Fitting a minibinder to an archaeal nucleotidyl transferase domain

A surface that mixes aromatic rings with charged side chains poses two problems at once: a binder has to shield the rings from water while leaving the charges solvated or paired. This site, on a polymerase nucleotidyl transferase domain-containing protein from a Thorarchaeota archaeon, spread such a mixture over an N-terminal helix and nearby loops.

Target sequence: MSFLQEYREQCRKREDQLRSELKRIVNELVALGAKKVILFGSLVTGDIRPWSDIDLLVILPDDTNSKQWRDRMNDAVVRRVACDILIFNERELEADLPVSIFLREVVSRGEVLYEQ

Starting 90-residue minibinder: QKKKKKYSLSINMTSLGPSLEELSPPVKKIFKKINKYMDKVNKIVKKTDDDDDEEADEKVFSIFMEMAKFLEKNRDVLESSGFDVSIIIQ

Co-folded model of the target and the binder:
Amino acid sequence: MSFLQEYREQCRKREDQLRSELKRIVNELVALGAKKVILFGSLVTGDIRPWSDIDLLVILPDDTNSKQWRDRMNDAVVRRVACDILIFNERELEADLPVSIFLREVVSRGEVLYEQ
Amino acid sequence: QKKKKKYSLSINMTSLGPSLEELSPPVKKIFKKINKYMDKVNKIVKKTDDDDDEEADEKVFSIFMEMAKFLEKNRDVLESSGFDVSIIIQ
């Protein structure tokens, strides 16, 4: 097996692991009250690496404190793979969208996994 | 009959809680350089459909060898900052 074949095999195995874990994590985030969940990063672009993580934007209702919700998520959600989870309530997202090219890219080009 | 050279690629990248934006400048610079190496790898991988393409294989191998040496040179900085990052090719 060539080095390139070995690398590709590790990337395929990582993607399978990430997608299996993604299904479980999204269900748990929704159960905790997430209003919308957007996937971004390598699972959307297709640029999977052996160390790729899950990248999610979680949108909460206006009246939910995002820092307290993050604490509850960290206590309740088991993460078996690396996850980068960005958490905003609707008000915070509306305030940050005009000044963050990154957030606008996530919202416009990300894959919506759950809404409402 | 003859033994063929076999690569063993072992990649260890610890998942850590803080985002890359919270990293100290020396550690952030290290991960930015890793990303530059991987951009080169991904371009080759996307252009190569033939698993028997020796030129592509050698280029990807060379990039990983450079990245592994770079990580070894910076191991003390990474470990003192709480990162367990290594690439081992055998």
């Amino acid at each position: 097996m060539s080095f390139l074949q070995e690398y590709r095999e590790q990337c395929r195995k990582r993607e399978d692991q990430l997608r299996s874990e993604l299904k479980r994590i999204v269900n748990e985030l929704v159960a905790l009250g997430a209003k919308k969940v957007i996937l971004f990063g390598s699972l959307v672009t297709g640029d999977i690496r052996p160390w790729s993580d899950i990248d999610l934007l979680v949108i909460l209702p206006d009246d939910t404190n995002s820092k307290q919700w993050r604490d509850r998520m960290n206590d309740a959600v088991v993460r078996r793979v690396a996850c980068d989870i960005l958490i905003f309530n609707e008000r915070e997202l509306e305030a940050d969208l005009p000044v963050s090219i990154f957030l606008r890219e996530v919202v416009s080009r990300g894959e919506v996994l759950y809404e409402q | 009959q003859k033994k063929k050279k076999k690569y063993s690629l072992s990649i260890n990248m610890t998942s850590l809680g803080p985002s890359l934006e919270e990293l100290s400048p020396p550690v952030k610079k290290i991960f930015k350089k890793i990303n530059k190496y991987m951009d080169k790898v991904n371009k080759i991988v996307k252009k190569t459909d033939d698993d028997d393409d020796e030129e592509a294989d050698e280029k990807v191998f060379s990039i990983f060898m450079e990245m592994a040496k770079f990580l070894e040179k910076n191991r003390d900085v990474l470990e003192s900052s709480g990162f367990d990052v290594s690439i081992i090719i055998q």

All structures and binding effects here were computed rather than measured, and they may be mistaken.

At the start, two helices and two strands of the binder gathered hydrophobic side chains around the target's Phe3, Tyr7 and Trp51, while binder aspartates paired with the target's Arg8 and Arg49. Each mutant carried script-chosen mutations in the binder and was compared with the best design so far, called the reference.

Changing methionine 13 to phenylalanine and methionine 38 to lysine gave a better predicted binder. Phe13 kept the methionine's contact with the target's Trp51, now ring against ring. Met38 had touched the target's Tyr7, Arg49 and Trp51, whereas Lys38 lay against Trp51 alone. The target's Arg49 traded its bonds to the binder's Asn35 and Asp39 for a hydrogen bond to Asn42. Both new side chains may suit an indole neighbor, though neither could be credited separately. This mutant became the reference.

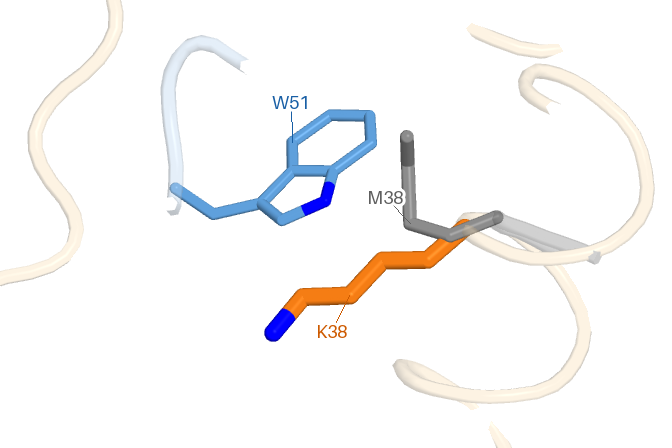
Methionine 38 to lysine, with the old binder laid onto the new pose, the old side chain gray, the new one orange and the target's Trp51 blue. Only one of the repeated predictions is pictured each time, with dashes for its possible hydrogen bonds; the text counts only contacts that most of the models share.

Lysine 5 to alanine with phenylalanine 64 to leucine was predicted to weaken binding greatly. Lys5 had only grazed the target's Met1, but Phe64 had reached its Phe3, Tyr7 and Trp51 together. The mutant could not be placed reliably on the target, so the share of each mutation remained unclear.

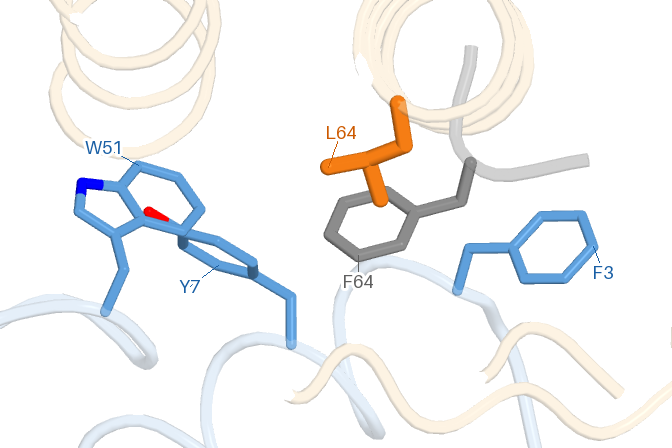
Phenylalanine 64 to leucine beside the target's Phe3, Tyr7 and Trp51.

The mutant combining asparagine 42 to aspartate and aspartate 57 to methionine underperformed badly in silico, and its position was uncertain. Asn42 had bonded to the target's Arg49, while Asp57 had hydrogen-bonded to the backbone of the target's Phe3 and Leu4. A carboxylate suits the exposed amides at the start of a helix, so replacing it with methionine was a plausible cost.

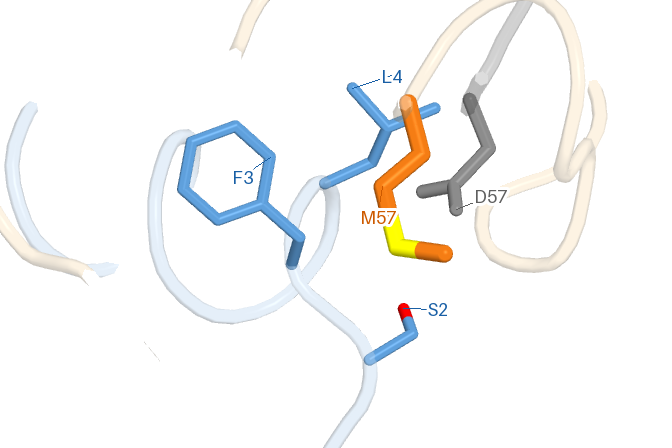
Aspartate 57 to methionine near the target's Ser2, Phe3 and Leu4.

Lysine 4 to tyrosine plus valine 45 to tryptophan was predicted to destabilize the complex severely. Lys4 had made little contact with the target's Met1, and Val45 had rested on the target's Tyr7. An indole may have been too bulky for the valine's place, but there was no dependable model of the complex to confirm this.

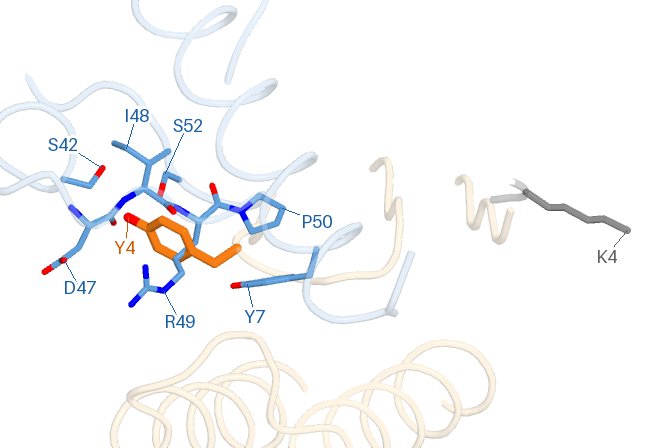
Lysine 4 to tyrosine, laid onto the reference pose, with target residues including Tyr7, Asp47 and Arg49.

Phenylalanine 13 to tryptophan and valine 60 to leucine were together predicted to strengthen binding. Trp13 stayed against the target's Trp51 and added a backbone hydrogen bond to its Arg14. Leu60, a carbon longer than valine, kept the target's Phe3 and Leu4 and also reached its Tyr7. Elsewhere, the binder's Ile11 gained a backbone hydrogen bond to the target's Gln10, and the binder's Leu16 settled on the target's Arg79 and Val81. Fuller packing and a better-anchored strand may both have helped. Both mutations were carried forward in the new reference.

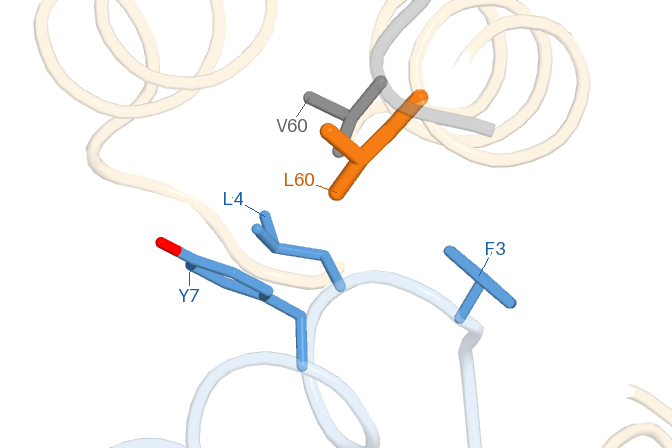
Valine 60 to leucine with the target's Phe3, Leu4 and Tyr7.

Serine 8 to threonine, paired with phenylalanine 64 to leucine, made a far poorer predicted binder. Position 8 merely exchanged a faint contact with the target's Glu6 for one with Gln10. Leu64 held the target's Phe3 but no longer reached its Tyr7 or Trp51, and the binder's Leu9 came away from the target's Phe3, Glu6 and Tyr7. That loosening of the strand may have mattered more than the missing ring itself.

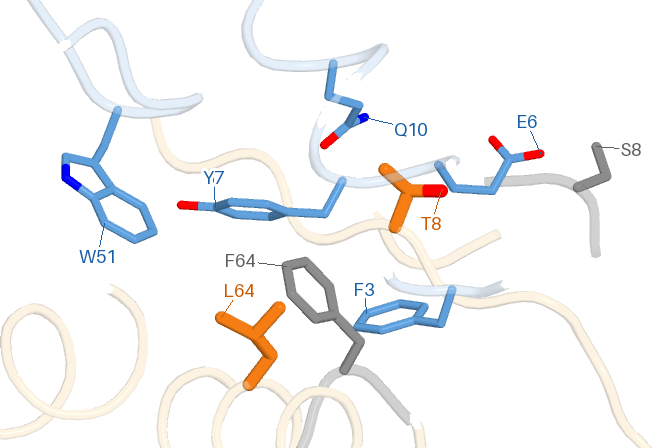
Phenylalanine 64 to leucine and serine 8 to threonine with the target's Phe3, Glu6, Tyr7, Gln10 and Trp51.

When asparagine 42 to aspartate accompanied phenylalanine 64 to leucine, predicted binding hardly changed, and the reference stayed. Leu64 again touched only the target's Phe3, while Asp42 turned the hydrogen bond with the target's Arg49 into a salt bridge. The charge pair may have offset the lost packing, or leucine may have been tolerable as long as the binder's Leu9 stayed seated.

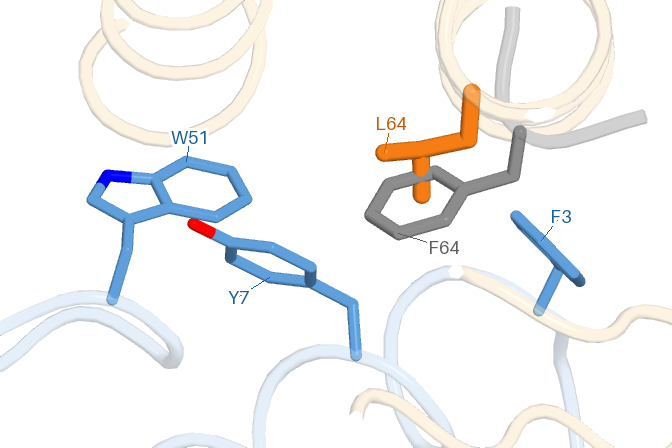
Phenylalanine 64 to leucine and the target's Phe3, Tyr7 and Trp51.

Asparagine 42 to tryptophan with aspartate 49 to tryptophan was predicted to impair binding heavily. Asn42 had bonded to the target's Arg49, and the binder's Asp49 had lain at the edge of the target's Arg8. Large rings may be poor substitutes for small polar groups beside these arginines, although no trustworthy arrangement emerged to show why.

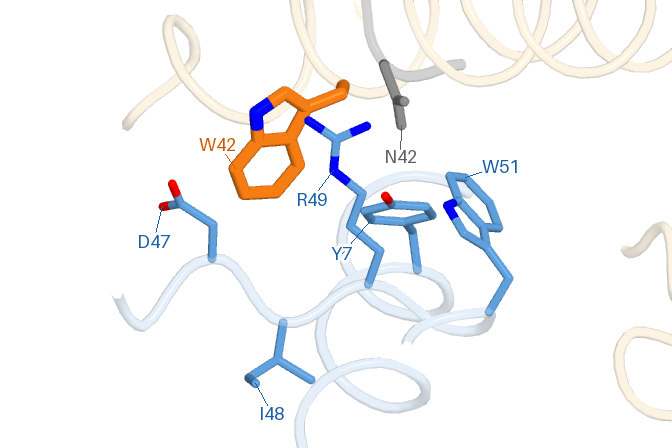
Asparagine 42 to tryptophan among the target's Tyr7, Asp47, Ile48, Arg49 and Trp51.

A mutant with serine 10 to glutamate and leucine 16 to phenylalanine roughly matched the reference in silico and was not kept. Ser10 had only brushed the target's Gln10, whereas Glu10 formed a salt bridge with its Lys13. Phe16 gave up leucine's packing against the target's Arg79 and Val81, retaining just a glancing touch on Arg79. The gain and loss may have cancelled, or both may have been small.

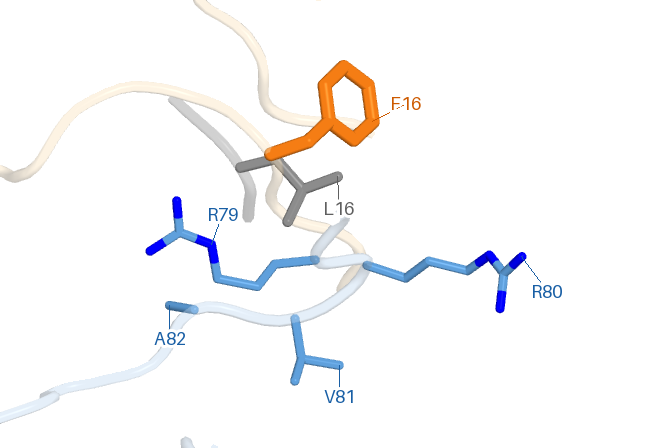
Leucine 16 to phenylalanine by the target's Arg79, Arg80, Val81 and Ala82.

Mutating leucine 9 to alanine and leucine 16 to lysine produced a much poorer predicted binder, with no well-defined placement. Leu9 had nestled among the target's Phe3, Glu6, Tyr7 and Gln10, a space that a methyl group could hardly fill. Lys16 would also have brought positive charge toward the target's Arg79. Either change could have contributed.

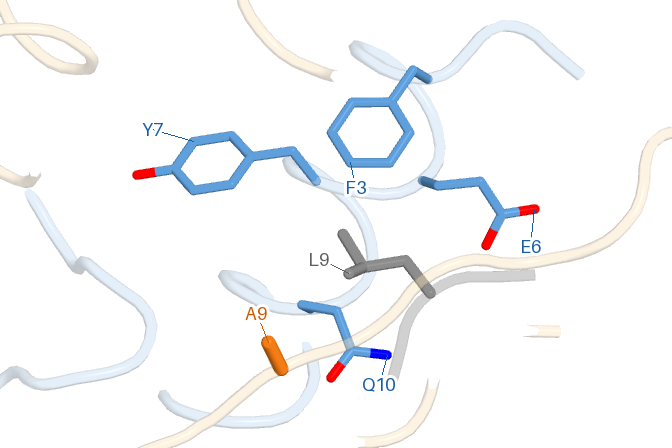
Leucine 9 to alanine, laid onto the reference pose, with the target's Phe3, Glu6, Tyr7 and Gln10.

Leucine 16 to tyrosine and aspartate 49 to glutamate left predicted binding about where it was. Tyr16 only skimmed the target's Arg79, and Glu49, like the aspartate, scarcely met the target's Arg8. The binder's Leu60 also lost its contact with the target's Tyr7. Neither that contact nor the packing of Leu16 seemed essential, and the reference was retained.

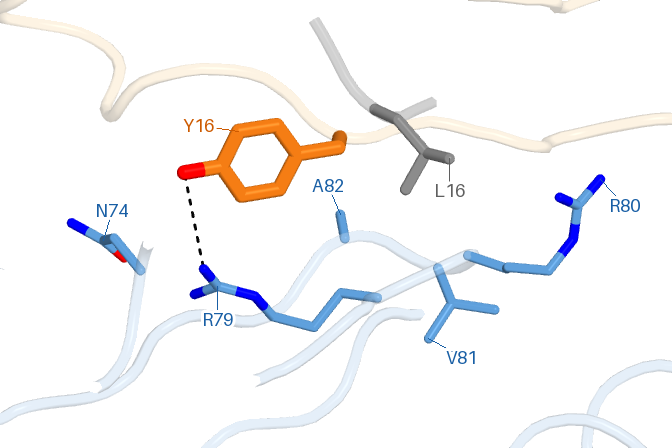
Leucine 16 to tyrosine near the target's Asn74, Arg79, Arg80, Val81 and Ala82.

With leucine 9 to methionine and isoleucine 89 to alanine, the design underperformed by a wide margin in silico. Both original side chains had pressed against the target's Phe3. A more flexible chain at one position and a shorter one at the other may have loosened the pocket around that ring, though the mutant's own contacts could not be established.

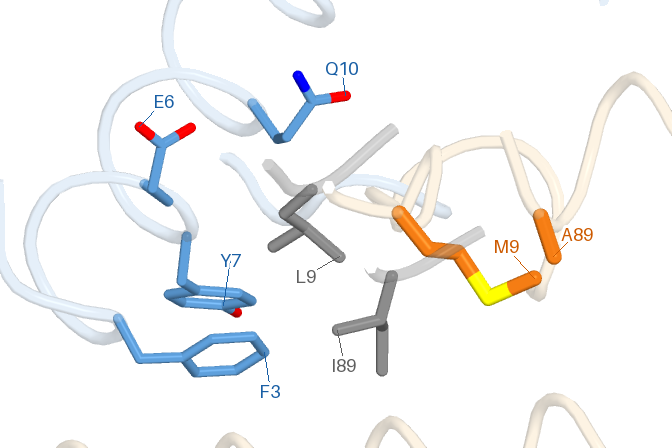
Leucine 9 to methionine and isoleucine 89 to alanine, laid onto the reference pose, with the target's Phe3, Glu6, Tyr7 and Gln10.

Threonine 14 to glutamine plus asparagine 42 to aspartate had no clear effect on predicted binding and was set aside. Thr14 had lightly touched the target's Arg80, and Gln14 added only marginal contacts with its Gln17 and Ala82. Asp42 again formed a salt bridge with the target's Arg49, while the binder's Leu16 left the target's Arg79 and Val81. Aspartate thus looked acceptable at position 42, without evidence of a net benefit.

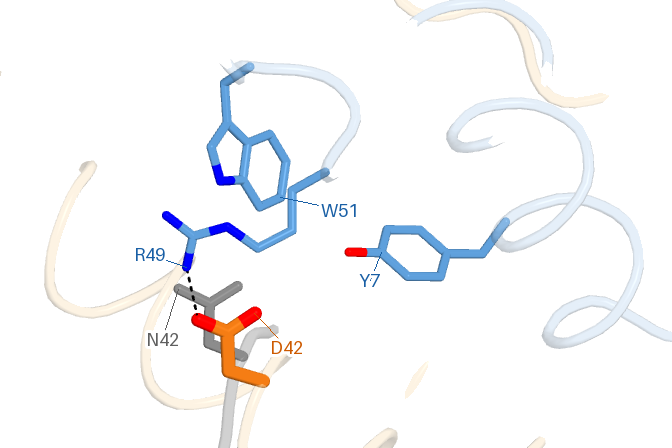
Asparagine 42 to aspartate beside the target's Tyr7, Arg49 and Trp51.

Leucine 16 to glutamine together with asparagine 42 to arginine was predicted to destabilize the complex markedly. Gln16 replaced leucine's packing with a hydrogen bond to the backbone of the target's Arg79. Arg42 lay against the target's Arg49, putting two positive charges where a hydrogen bond had been. Repulsion seemed the likelier cause, since other mutants had lost the Leu16 packing at little cost.

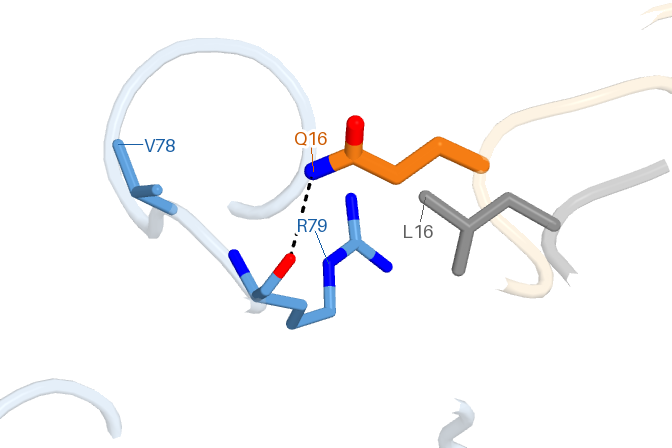
Leucine 16 to glutamine, with the old binder laid onto the new pose, by the target's Val78 and Arg79.

Changing the binder's tyrosine 7 to histidine and leucine 9 to tyrosine was predicted to weaken binding sharply. His7 kept the target's Phe3 but lost its Ser2. Tyr9 hardly reached that Phe3 and gave up leucine's other contacts, including the backbone hydrogen bond to the target's Gln10. The binder shifted, and its Trp13 bonded to the target's Gln10 instead of Arg14. Tyrosine may have fitted leucine's space poorly and displaced the strand.

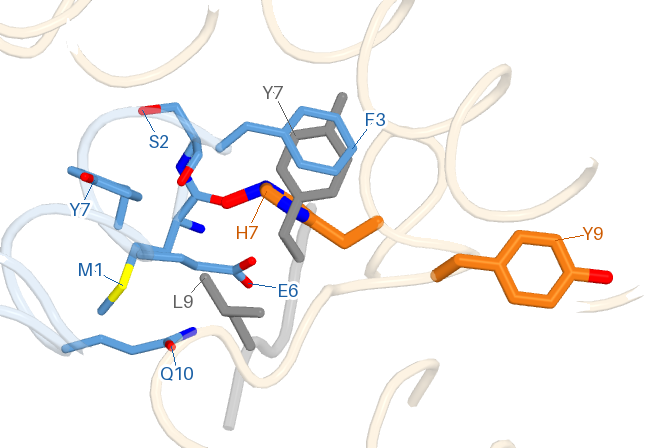
Binder tyrosine 7 to histidine and leucine 9 to tyrosine, with target residues including Ser2, Phe3, Tyr7 and Gln10.

Leucine 16 to tyrosine with isoleucine 30 to alanine performed about as well as the reference in silico and did not replace it. Tyr16 once more made only slight contact with the target's Arg79. Position 30 had no consistent contact with the target before or after, in keeping with the neutral result.

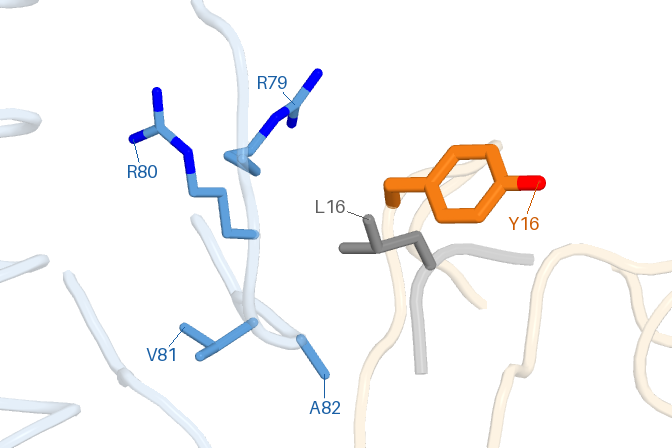
Leucine 16 to tyrosine alongside the target's Arg79, Arg80, Val81 and Ala82.

The combination of leucine 16 to proline and methionine 67 to tyrosine was a far poorer predicted binder and yielded no reliable complex. Leu16 had rested on the target's Arg79 and Val81, and Met67 on its Trp51. Proline could have distorted the binder's loop, or a rigid tyrosine could have crowded the space that flexible methionine had filled.

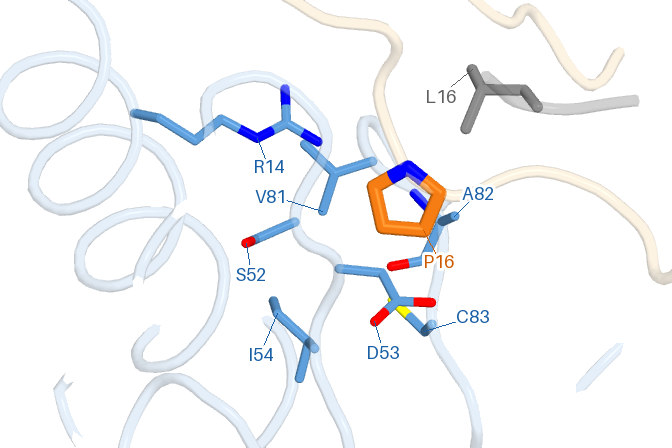
Leucine 16 to proline, laid onto the reference pose, with target residues including Arg14, Val81 and Ala82.

Lysine 6 to glutamate and isoleucine 89 to arginine were predicted to impair binding severely. Lys6 had been at the fringe of the target's Met1, while Ile89 had helped enclose its Phe3. The mutant's binding mode was unresolved, but putting a charged group in that hydrophobic pocket was a reasonable suspect.

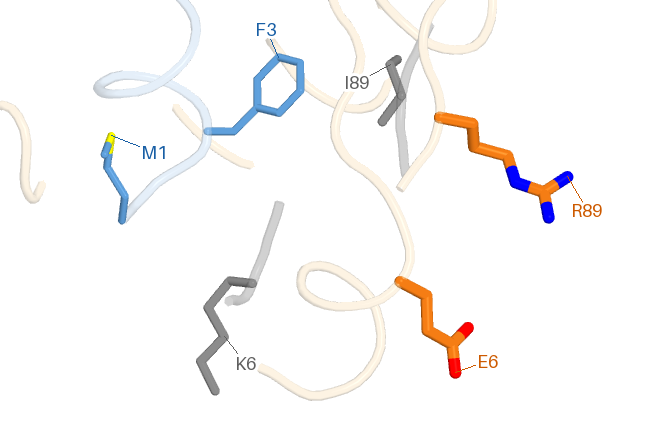
Isoleucine 89 to arginine and lysine 6 to glutamate, laid onto the reference pose, with the target's Met1 and Phe3.

Threonine 14 to glutamate with phenylalanine 64 to isoleucine greatly underperformed in silico. Glu14 exchanged a faint contact with the target's Arg80 for a salt bridge to its Arg14, and Ile64 kept only the target's Phe3. The binder moved, and its Leu9 lost the target's Phe3, Glu6 and Tyr7. The new charge pair and the smaller side chain may together have favored a poorer alignment.

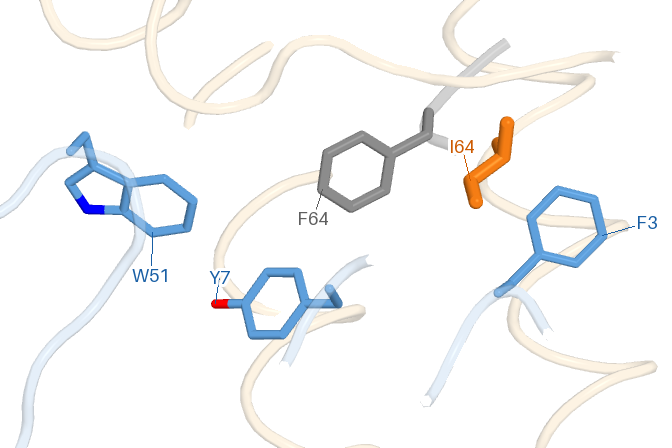
Phenylalanine 64 to isoleucine with the target's Phe3, Tyr7 and Trp51.

The best design overall was the fifth mutant, which differed from the start by methionine 13 to tryptophan, methionine 38 to lysine and valine 60 to leucine. It was a far better predicted binder than the starting design, and its interface was modelled with confidence.

Final sequence: QKKKKKYSLSINWTSLGPSLEELSPPVKKIFKKINKYKDKVNKIVKKTDDDDDEEADEKLFSIFMEMAKFLEKNRDVLESSGFDVSIIIQ

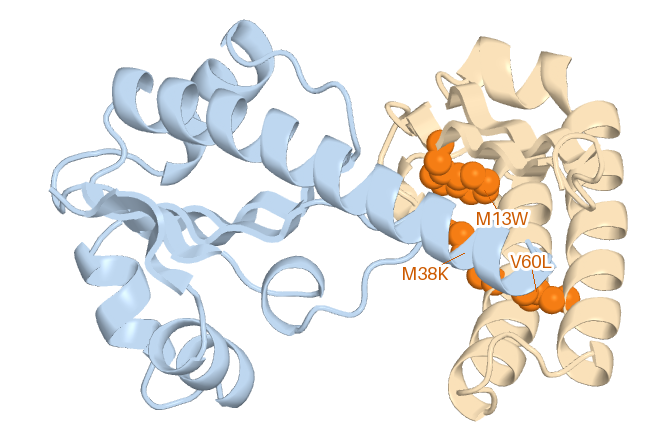
The whole final complex, with the target pale blue, the binder pale orange and the side chains that differ from the start as orange spheres.

The predictions favored a close-fitting hydrophobic cradle for the target's Phe3 and Tyr7, built from the binder's Tyr7, Leu9, Val41, Val45, Leu60, Phe61, Phe64 and Ile89. Leucine looked especially well suited to position 9, and phenylalanine gave the broadest reach at 64, although leucine was tolerated there in one pairing. Around the target's Trp51, the favored binder had an aromatic residue at 13 and the long, flexible Lys38 and Met67. Because mutations came in pairs, these individual preferences remained inferences.

Among polar contacts, the predictions favored backbone hydrogen bonds from binder positions 9, 11 and 13 to the target's Gln10 and Arg14, the binder's Asp57 at the start of the target helix, and asparagine or aspartate at 42 facing the target's Arg49. Binder position 16 accepted aromatic replacements, and mutants with added salt bridges brought no net gain. The changes to avoid were those that accompanied large predicted losses: replacing or unseating Leu9, shrinking or charging Ile89, removing the carboxylate at 57, adding bulky rings at 42, 45 or 67, and setting a positive charge against the target's Arg49.